Engineer: A tyrosine on a beta strand, near loops bearing arginine and tryptophan, marks one patch of our target, an L,D-TPase catalytic domain-containing protein from Alphaproteobacteria.

The target sequence is: MRPASGHRLRLTAACLLGLALAPAAGQTALADSRPPLPAMGPSLRKTVAFSTQEKTGTIIIRKQEKALYLVTGKGEALRYRISVGRDGFGWTGTVQVGAKTEWPAWRPPREMRARQPELPDMVPSGPYNPLGARALYLLRDGRDTLYRIHGTNDPSGVGFDGTSGCFRLTNTDVIDLFRRVPVGTKVVVQ

The starting minibinder, 64 residues long, is: MKFGRNKKGQSYFYVMLDGEPVYFYLPMSKKKFEKLKKFLKERKKEMKTIENVLDLLDEFEKQQ

The predicted pose of the binder on its target:
């Protein structure tokens, strides 16, 4: 029998490549041994003039600008610098924040696991997890788009091309955005 | 697991994942949301992570 189709094919650039994830074996069962937190990185947020038809609280991502805008009203927005992964360049449209969580575990994409069978099915939060401090999960019409707005385990690259993940912020900035953005928020990806 | 609609008619549910409530807001009709509710209740043991729940939501939509 030939393998079944039916899963979305996508290229998710991942920054974790076979590097040892557990500095101490079995530490996920020993809650007292925490891995070091990833670097927070700087705040790159600015309040800017921003004319839009979108309601206050809407997120607007402008991929070519490498910017995410949270509309605050009165012709203004909070602008965050982002990195846009190769998968993020492949789509535009309107989506919603369908869920969000702090210190997410990361599931490496199926394609990556197939190429690197030593990768675990889930990577716990910590220095080897490319999602960093927060993840906001983007859905369209109730379906997972597989795109995320998330932090990073390497904040030095935020604001430049060629990063892993879809829409990556520094951990400082994604924590700030996370507290402002309720589940259900409209996200316009341009 | 709990299901609801807010005053603005937005469907939501939450699942306890690792001892924390994780909320999902889904813009869908009341009729479709009742179908989703039944679908998820039958698969309660599969919902261990956010990714598991997102996979189930995608599976539900493919069956609609």
């Amino acid at each position: 029998m030939r393998p079944a189709s039916g899963h979305r094919l996508r290229l998710t650039a991942a920054c974790l490549l076979g590097l040892a994830l557990a500095p101490a074996a079995g530490q996920t069962a020993l809650a007292d041994s925490r891995p070091p937190l990833p670097a927070m990185g700087p705040s790159l947020r600015k309040t800017v003039a921003f004319s839009t038809q979108e309601k206050t609280g809407t997120i607007i991502i402008r991929k070519q600008e490498k910017a995410l805008y949270l509309v605050t009203g009165k012709g203004e927005a909070l602008r965050y610098r982002i990195s846009v992964g190769r998968d993020g360049f492949g789509w535009t449209g309107t989506v919603q924040v369908g869920a969000k969580t702090e210190w997410p575990a990361w599931r490496p994409p199926r394609e990556m696991r197939a190429r690197q069978p030593e990768l675990p099915d889930m990577v716990p939060s910590g220095p080897y997890n490319p999602l960093g401090a927060r993840a906001l999960y983007l859905l369209r019409d109730g379906r997972d788009t597989l795109y995320r707005i998330h932090g990073t385990n390497d904040p030095s690259g935020v604001g430049f091309d060629g990063t892993s993940g879809c829409f990556r912020l520094t951990n400082t900035d994604v924590i700030d955005l996370f507290r402002r953005v309720p589940v259900g928020t409209k996200v316009v990806v341009q | 697991m709990k299901f609801g609609r807010n005053k603005k008619g937005q469907s939501y549910f939450y699942v306890m994942l690792d001892g924390e409530p994780v909320y999902f807001y889904l813009p869908m009709s009341k009729k479709k949301f009742e179908k989703l509710k039944k679908f998820l209740k039958e698969r309660k043991k599969e919902m261990k992570t956010i990714e598991n729940v997102l996979d189930l939501l995608d599976e539900f939509e493919k069956q609609q």

Analyst: Every structure and binding change we discuss is a computed prediction, not a laboratory measurement.

Engineer: The first round puts Y23M/P27T into the binder. Does that weaken the interaction?

Analyst: No, the predicted interaction is essentially unaffected. The third strand loses an aromatic ring and a loop loses a rigid proline, but neither design docks convincingly, so there are no contacts to compare. The starting design remains the current lead.

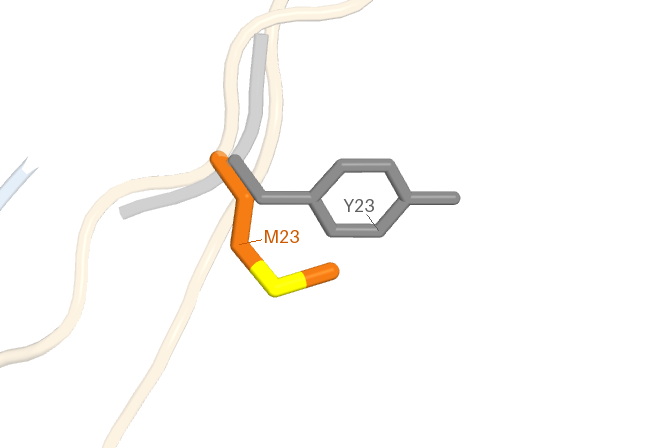
Y23M, with no target residue near enough to draw; close-ups show old side chains in gray, new ones in orange and target residues in blue. Here and below, any dashes link polar atoms that lie close in one sampled model; the text follows the consensus of the predictions, so the two can differ.

Engineer: Is the binder improved by F24N/Y25W?

Analyst: It appears not; predicted binding worsens. On the third strand, one ring gives way to a polar amide and its neighbor grows. The binder's placement stays uncertain, leaving the decline unexplained.

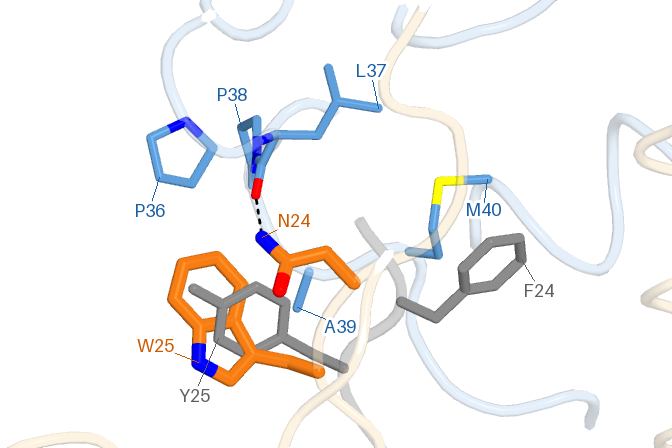
F24N/Y25W near target residues Pro36 to Met40, with the old binder laid onto the new pose.

Engineer: Is S11Y/I50V an improvement over the current lead?

Analyst: No, it's a predicted step backward. The second strand gains a ring and the second helix loses a methyl group, with no dependable interface to show which matters.

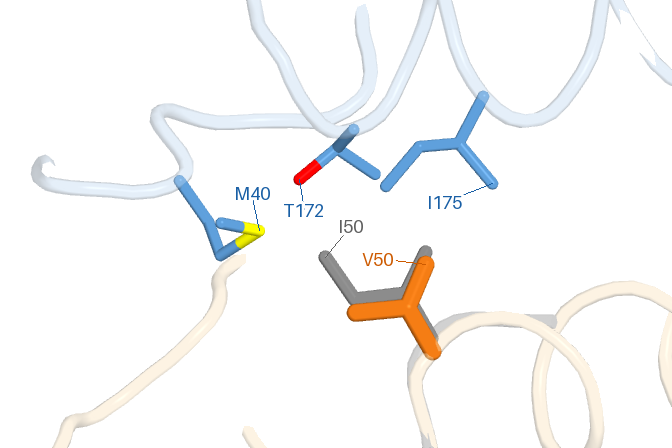
I50V near target Met40, Thr172 and Ile175, with the old binder laid onto the new pose.

Engineer: Is binding lower or higher after F24L/Y25F/E51L?

Analyst: Lower, as modelled. The third-strand pair stays hydrophobic and the second helix sheds a negative charge, but the docking remains unresolved.

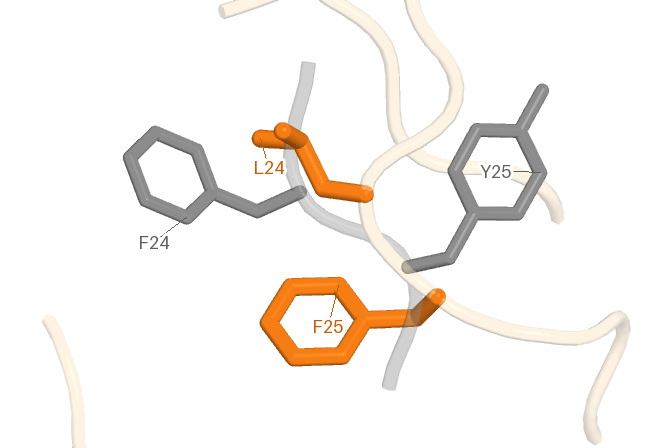
F24L/Y25F, with the old binder laid onto the new pose and no target residue near enough to draw.

Engineer: Does F24D/L57A weaken the interaction?

Analyst: Yes, it is predicted to. The third strand and second helix both lose hydrophobic bulk. That might disturb the binder's own packing, though no reliable contacts explain it.

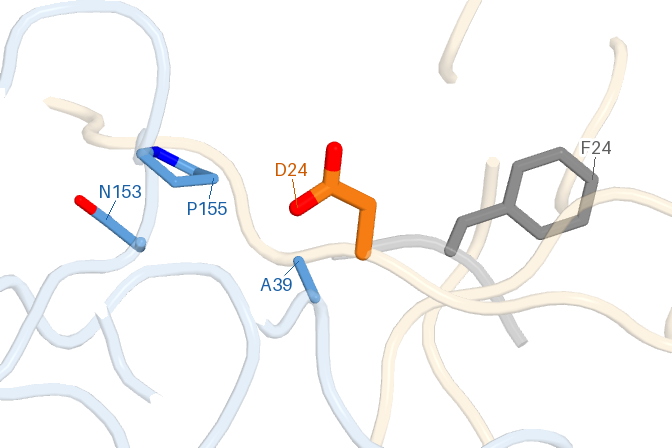
F24D near target Ala39, Asn153 and Pro155, with the old binder laid onto the new pose.

Engineer: Is the binder improved by E20K/L54E/E61P?

Analyst: It appears not; computed binding worsens. A third-strand charge reverses, while the second helix takes an acid in place of leucine and a proline, which tends to break helices. Without a trustworthy placement, the cause stays open.

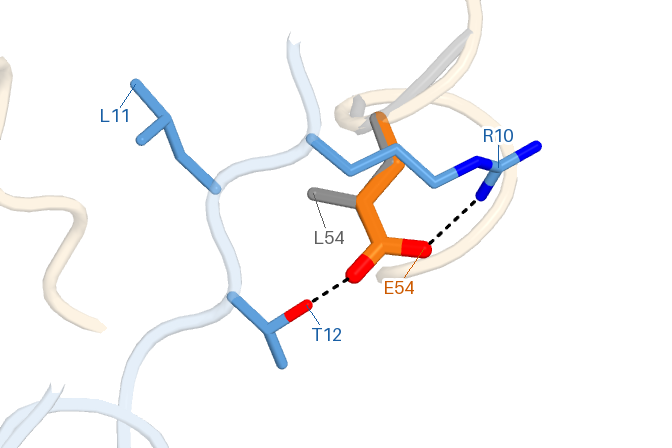
L54E near target Arg10, Leu11 and Thr12, with the old binder laid onto the new pose.

Engineer: Is L57V/E61D an improvement over the current lead?

Analyst: No, it's a step backward in the prediction. Both replacements shorten side chains on the second helix, and the docking is too doubtful to say why that hurts. We still hold the starting design.

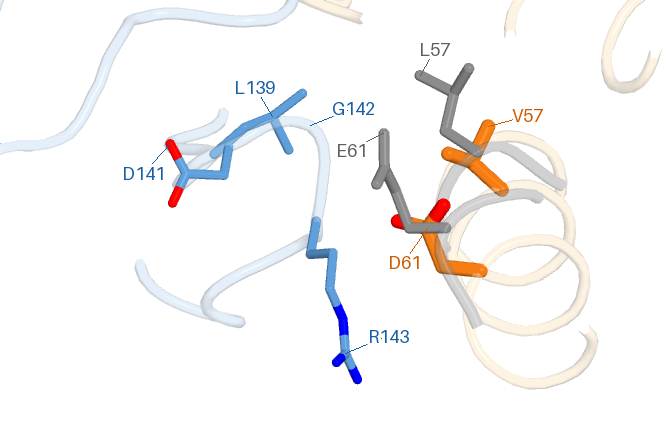
L57V/E61D with target Leu139, Asp141, Gly142 and Arg143.

Engineer: Is binding lower or higher after E20K/Y23D/D58Q?

Analyst: Higher, by prediction, and the binder now takes a definite position. On its third strand, Lys20 hydrogen-bonds to the backbone of target Glu102 and Trp103, while Asp23 grazes target Gly98, Ala99, Lys100 and Val183. On its second helix, Gln58 brushes target Arg143. Lysine can donate hydrogen bonds to backbone carbonyls where glutamate cannot, which may help, but no replacement is isolated. All three carry forward.

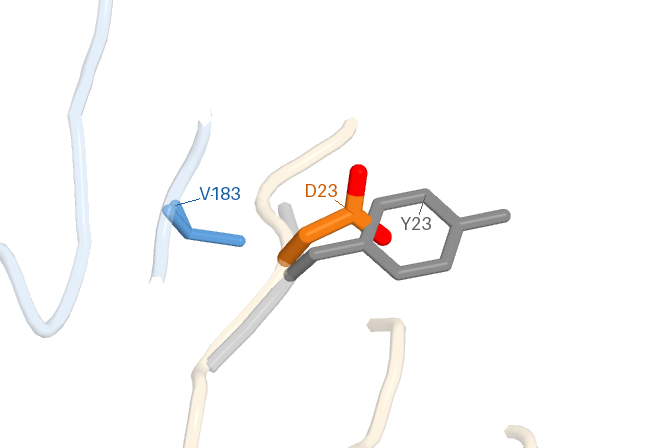
Y23D with target Val183.

Engineer: Does E51L/L54R weaken the interaction?

Analyst: Yes, predicted binding weakens greatly, and the defined placement is lost. On the current lead's second helix, Glu51 forms a salt bridge with target Arg107, and Leu54 rests against target Tyr137, Leu139 and Asp144. A charged arginine plausibly suits that partly hydrophobic patch poorly, though the salt bridge disappears at the same time.

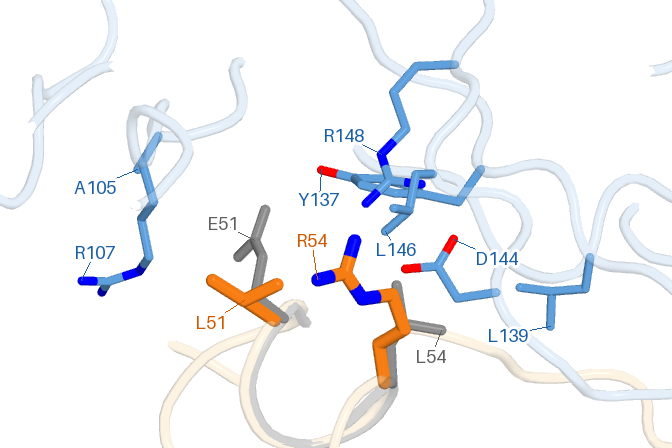
E51L/L54R laid onto the earlier design's pose, with target residues including Arg107, Tyr137, Leu139 and Asp144.

Engineer: Is the binder improved by Q10A/L54Q/Q58D?

Analyst: It appears not; modelled binding worsens sharply and the docking becomes uncertain. Binder Gln10, on the second strand, has no steady contact to lose, and binder Gln58 only skims the target. That casts suspicion on making binder Leu54 polar again, without proving it responsible.

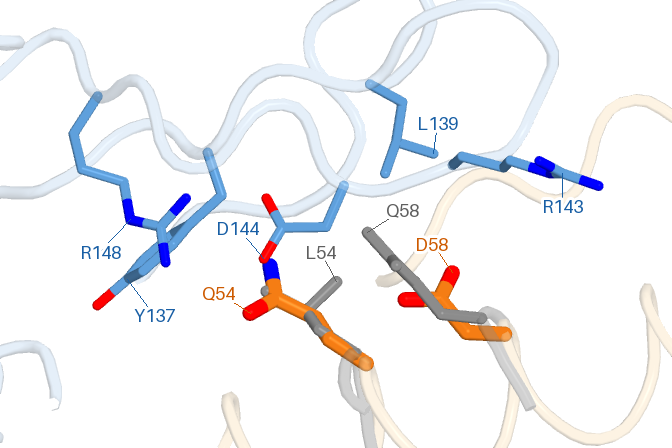
L54Q/Q58D with target Tyr137, Leu139, Arg143, Asp144 and Arg148.

Engineer: Is D23Y/N52D/Q58D an improvement over the current lead?

Analyst: No, it's a predicted step backward. Binder Tyr23 grazes the same residues as the aspartate. On the binder's second helix, position 52 goes from no steady contact to a salt bridge with target Arg107, and Asp58 pairs with target Arg143 and hydrogen-bonds to the backbone of target Asp144. Binder Thr49 also meets target Met122. These attractive-looking contacts don't explain the decline, and the variant is dropped.

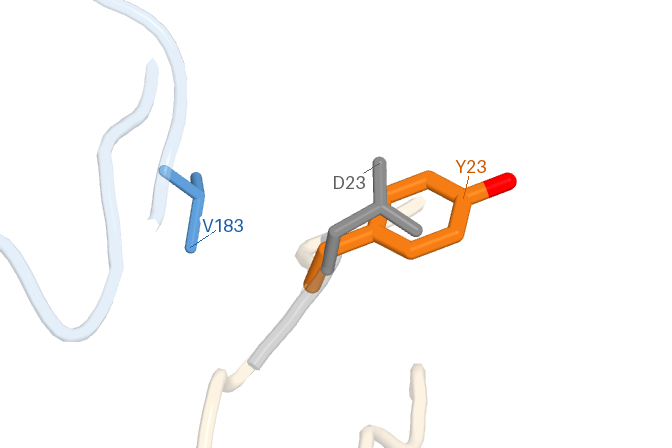
D23Y with target Val183.

Engineer: Is binding lower or higher after I50T/E61R?

Analyst: Much higher, as computed. Both sit on the second helix. Binder Ile50 lies against target Thr101 and Tyr137; threonine keeps the tyrosine contact and hydrogen-bonds to Thr101, so its methyl and hydroxyl seem to suit this half-polar spot. Binder position 61 moves from touching target Arg143 to touching target Gly142 and hydrogen-bonding to its backbone.

Elsewhere, binder Lys20, Tyr25 and Thr49 settle against target Trp103, Gly98 and Met122 respectively, though Lys20 loses its bond to the target's Glu102 backbone. The replacements share the credit and enter the current lead.

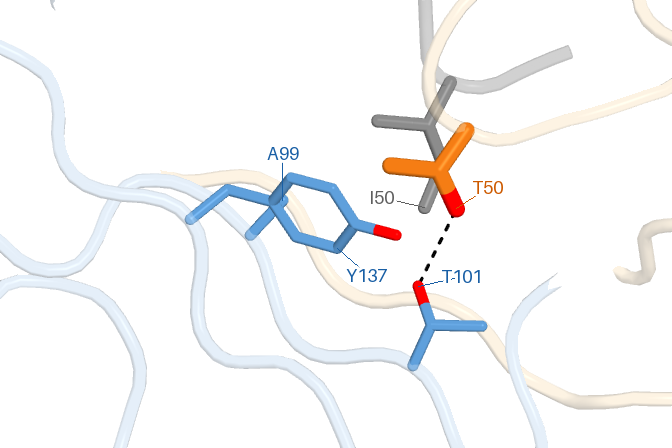
I50T with target Ala99, Thr101 and Tyr137.

Engineer: Does M16E/T50I/D55E weaken the interaction?

Analyst: Yes, severely in the prediction, leaving no reliable placement. Isoleucine at binder position 50 lacks the hydroxyl for bonding to target Thr101. Along the same helix, lengthening Asp55 may upset its salt bridge with target Arg107. Binder Met16, on the second strand, has no steady target contact, but a charge there could disturb the fold. Any of these might contribute.

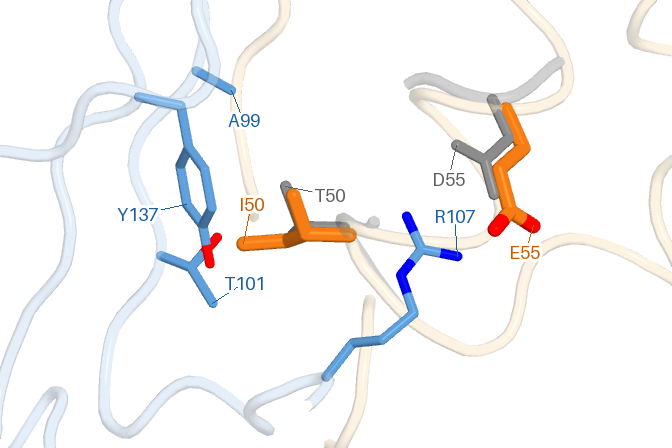
T50I/D55E laid onto the earlier design's pose, with target Ala99, Thr101, Arg107 and Tyr137.

Engineer: Is the binder improved by Y12T/K20R/Y25L?

Analyst: It appears not; predicted binding falls steeply, and the binder no longer docks clearly. All three strand positions touch the target in the current lead. Binder Tyr12 leans on target Val183, and binder Lys20 lies along target Glu102 and Trp103, bonding to the latter's backbone. Binder Tyr25 pairs backbone to backbone with target Gly98 and covers target Val183 and Gly184. Smaller side chains could loosen that packing, or arginine's broader tip could fit poorly; the effects can't be separated.

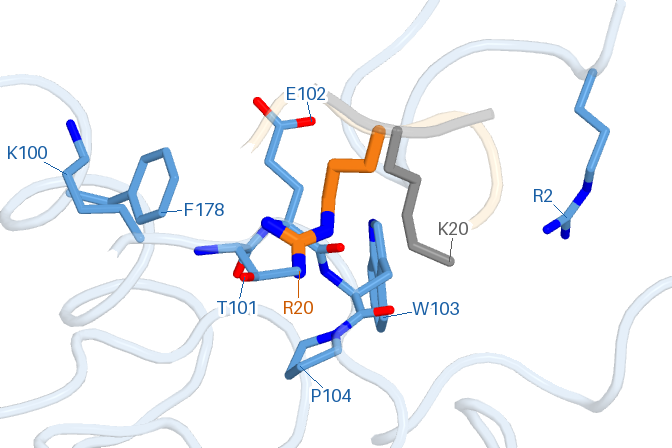
K20R laid onto the earlier design's pose, with target residues including Lys100, Glu102 and Trp103.

Engineer: Is P21K/Y25A/S29D an improvement over the current lead?

Analyst: Yes, a predicted improvement, and all three are kept. Binder Ala25 retains the backbone bond to target Gly98 and the contact with target Val183, giving up packing against target Gly98 and Gly184. The ring therefore seems dispensable. Binder Pro21, on the third strand, only brushes target Lys100, and neither its lysine replacement nor the binder's loop residue 29 touches steadily.

Binder Pro27 and Arg61 gain contacts with target Asp141 and Arg143 respectively. However, binder Lys20 stops packing against target Trp103, and binder Glu51 nears the like-charged target Asp144, so the source of the gain is unclear.

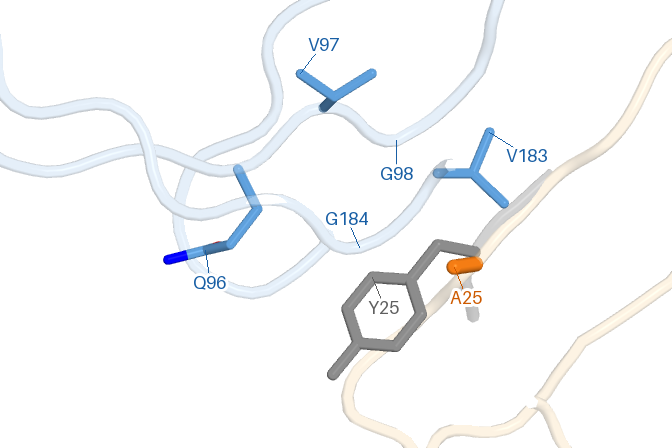
Y25A with target Gln96, Val97, Gly98, Val183 and Gly184.

Engineer: Is binding lower or higher after K8M/D23E/E51L?

Analyst: Higher, as modelled, making this the current lead. In a binder loop, Met8 sits against target Gly184, which the lysine only grazes. Binder Glu23 keeps the aspartate's contact with target Val183. Binder Leu51 gives up a salt bridge with target Arg148 but removes the like charge beside target Asp144, and it touches target Met122 as well as Arg107.

Binder Gln10 also gains a hydrogen bond to the target's Gly184 backbone, and binder Lys20 a salt bridge with target Glu102. Added packing and less repulsion may both help. Since E51L is tolerated here, L54R looks the likelier culprit in their earlier pairing.

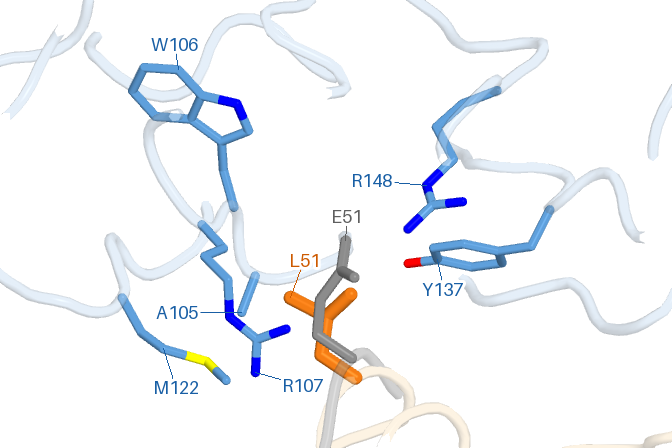
E51L with target residues including Arg107, Met122, Tyr137 and Arg148.

Engineer: Does L51E/L54Y/R61P weaken the interaction?

Analyst: Yes, it greatly weakens the predicted interaction. Binder Glu51 restores both the salt bridge with target Arg148 and the like charge near target Asp144. Where binder Leu54 touches only target Tyr137, tyrosine also reaches target Leu139 and Asp144 and hydrogen-bonds to the backbone of target Gly98 and Ala99. Binder Pro61 loses the contact with target Arg143.

Binder Lys20, Pro27 and Gln58 also lose their respective links to target Glu102, Asp141 and Gly142. The larger ring may shift the binder, or proline may distort the helix. None of these replacements is kept.

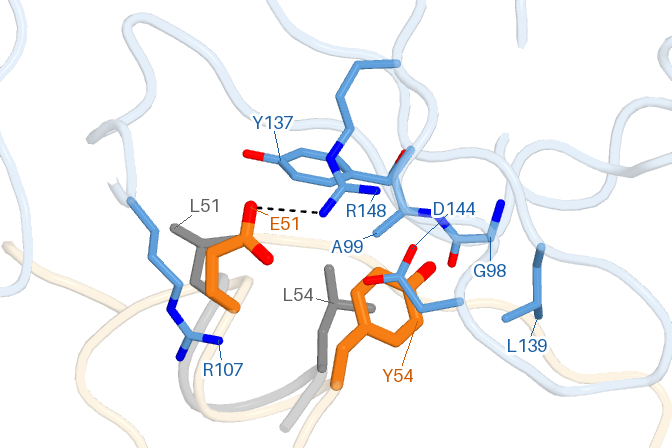
L51E/L54Y with target residues including Gly98, Ala99, Tyr137, Asp144 and Arg148.

Engineer: Which design comes out best overall?

Analyst: The one carrying K8M/E20K/P21K/Y23E/Y25A/S29D/I50T/E51L/D58Q/E61R. It is predicted to bind far better than the start, with a confidently modelled interface.

Its sequence is: MKFGRNKMGQSYFYVMLDGKKVEFALPMDKKKFEKLKKFLKERKKEMKTTLNVLDLLQEFRKQQ

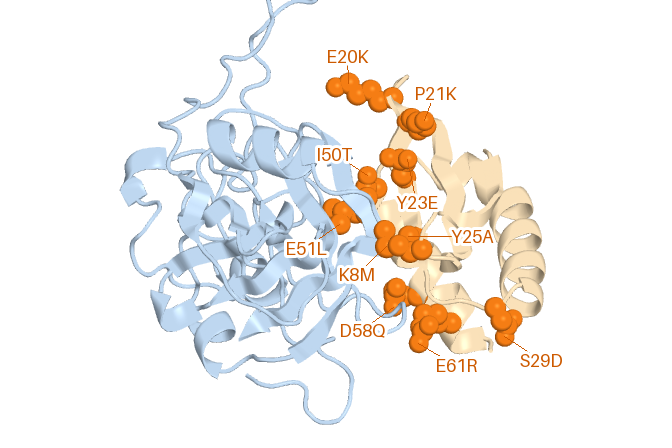
The whole final complex, with the target in pale blue, the binder in pale orange and side chains that differ from the start as orange spheres.

Engineer: What does this target want from a binder?

Analyst: The predictions favor a helix and strands working together, though grouped replacements make each position's preference an inference. On the binder's helix, they favor a small hydroxyl-bearing Thr50 against target Thr101 and Tyr137, an aliphatic Leu54 on that same tyrosine, and a hydrophobic Leu51 against target Arg107 and Met122. Polar binder residues complete that face: Asp55 pairs with target Arg107, neutral Gln58 bonds to the backbone of target Gly142 and Asp144, and Arg61 lies against target Arg143 despite their like charges.

On the binder's strands, they favor Lys20 opposite target Glu102, Phe24 on target Ala99, and a backbone bond from position 25 to target Gly98, for which alanine suffices. Binder Tyr12, Glu23 and Ala25 gather around target Val183, while binder Gln10 and the loop residue Met8 meet target Gly184.

They disfavor variants that put a charged, polar or bulky aromatic residue at binder position 54, place proline at 61, or restore isoleucine at 50 or aspartate at 58. Extra salt bridges and hydrogen bonds alone are no assurance of better predicted binding.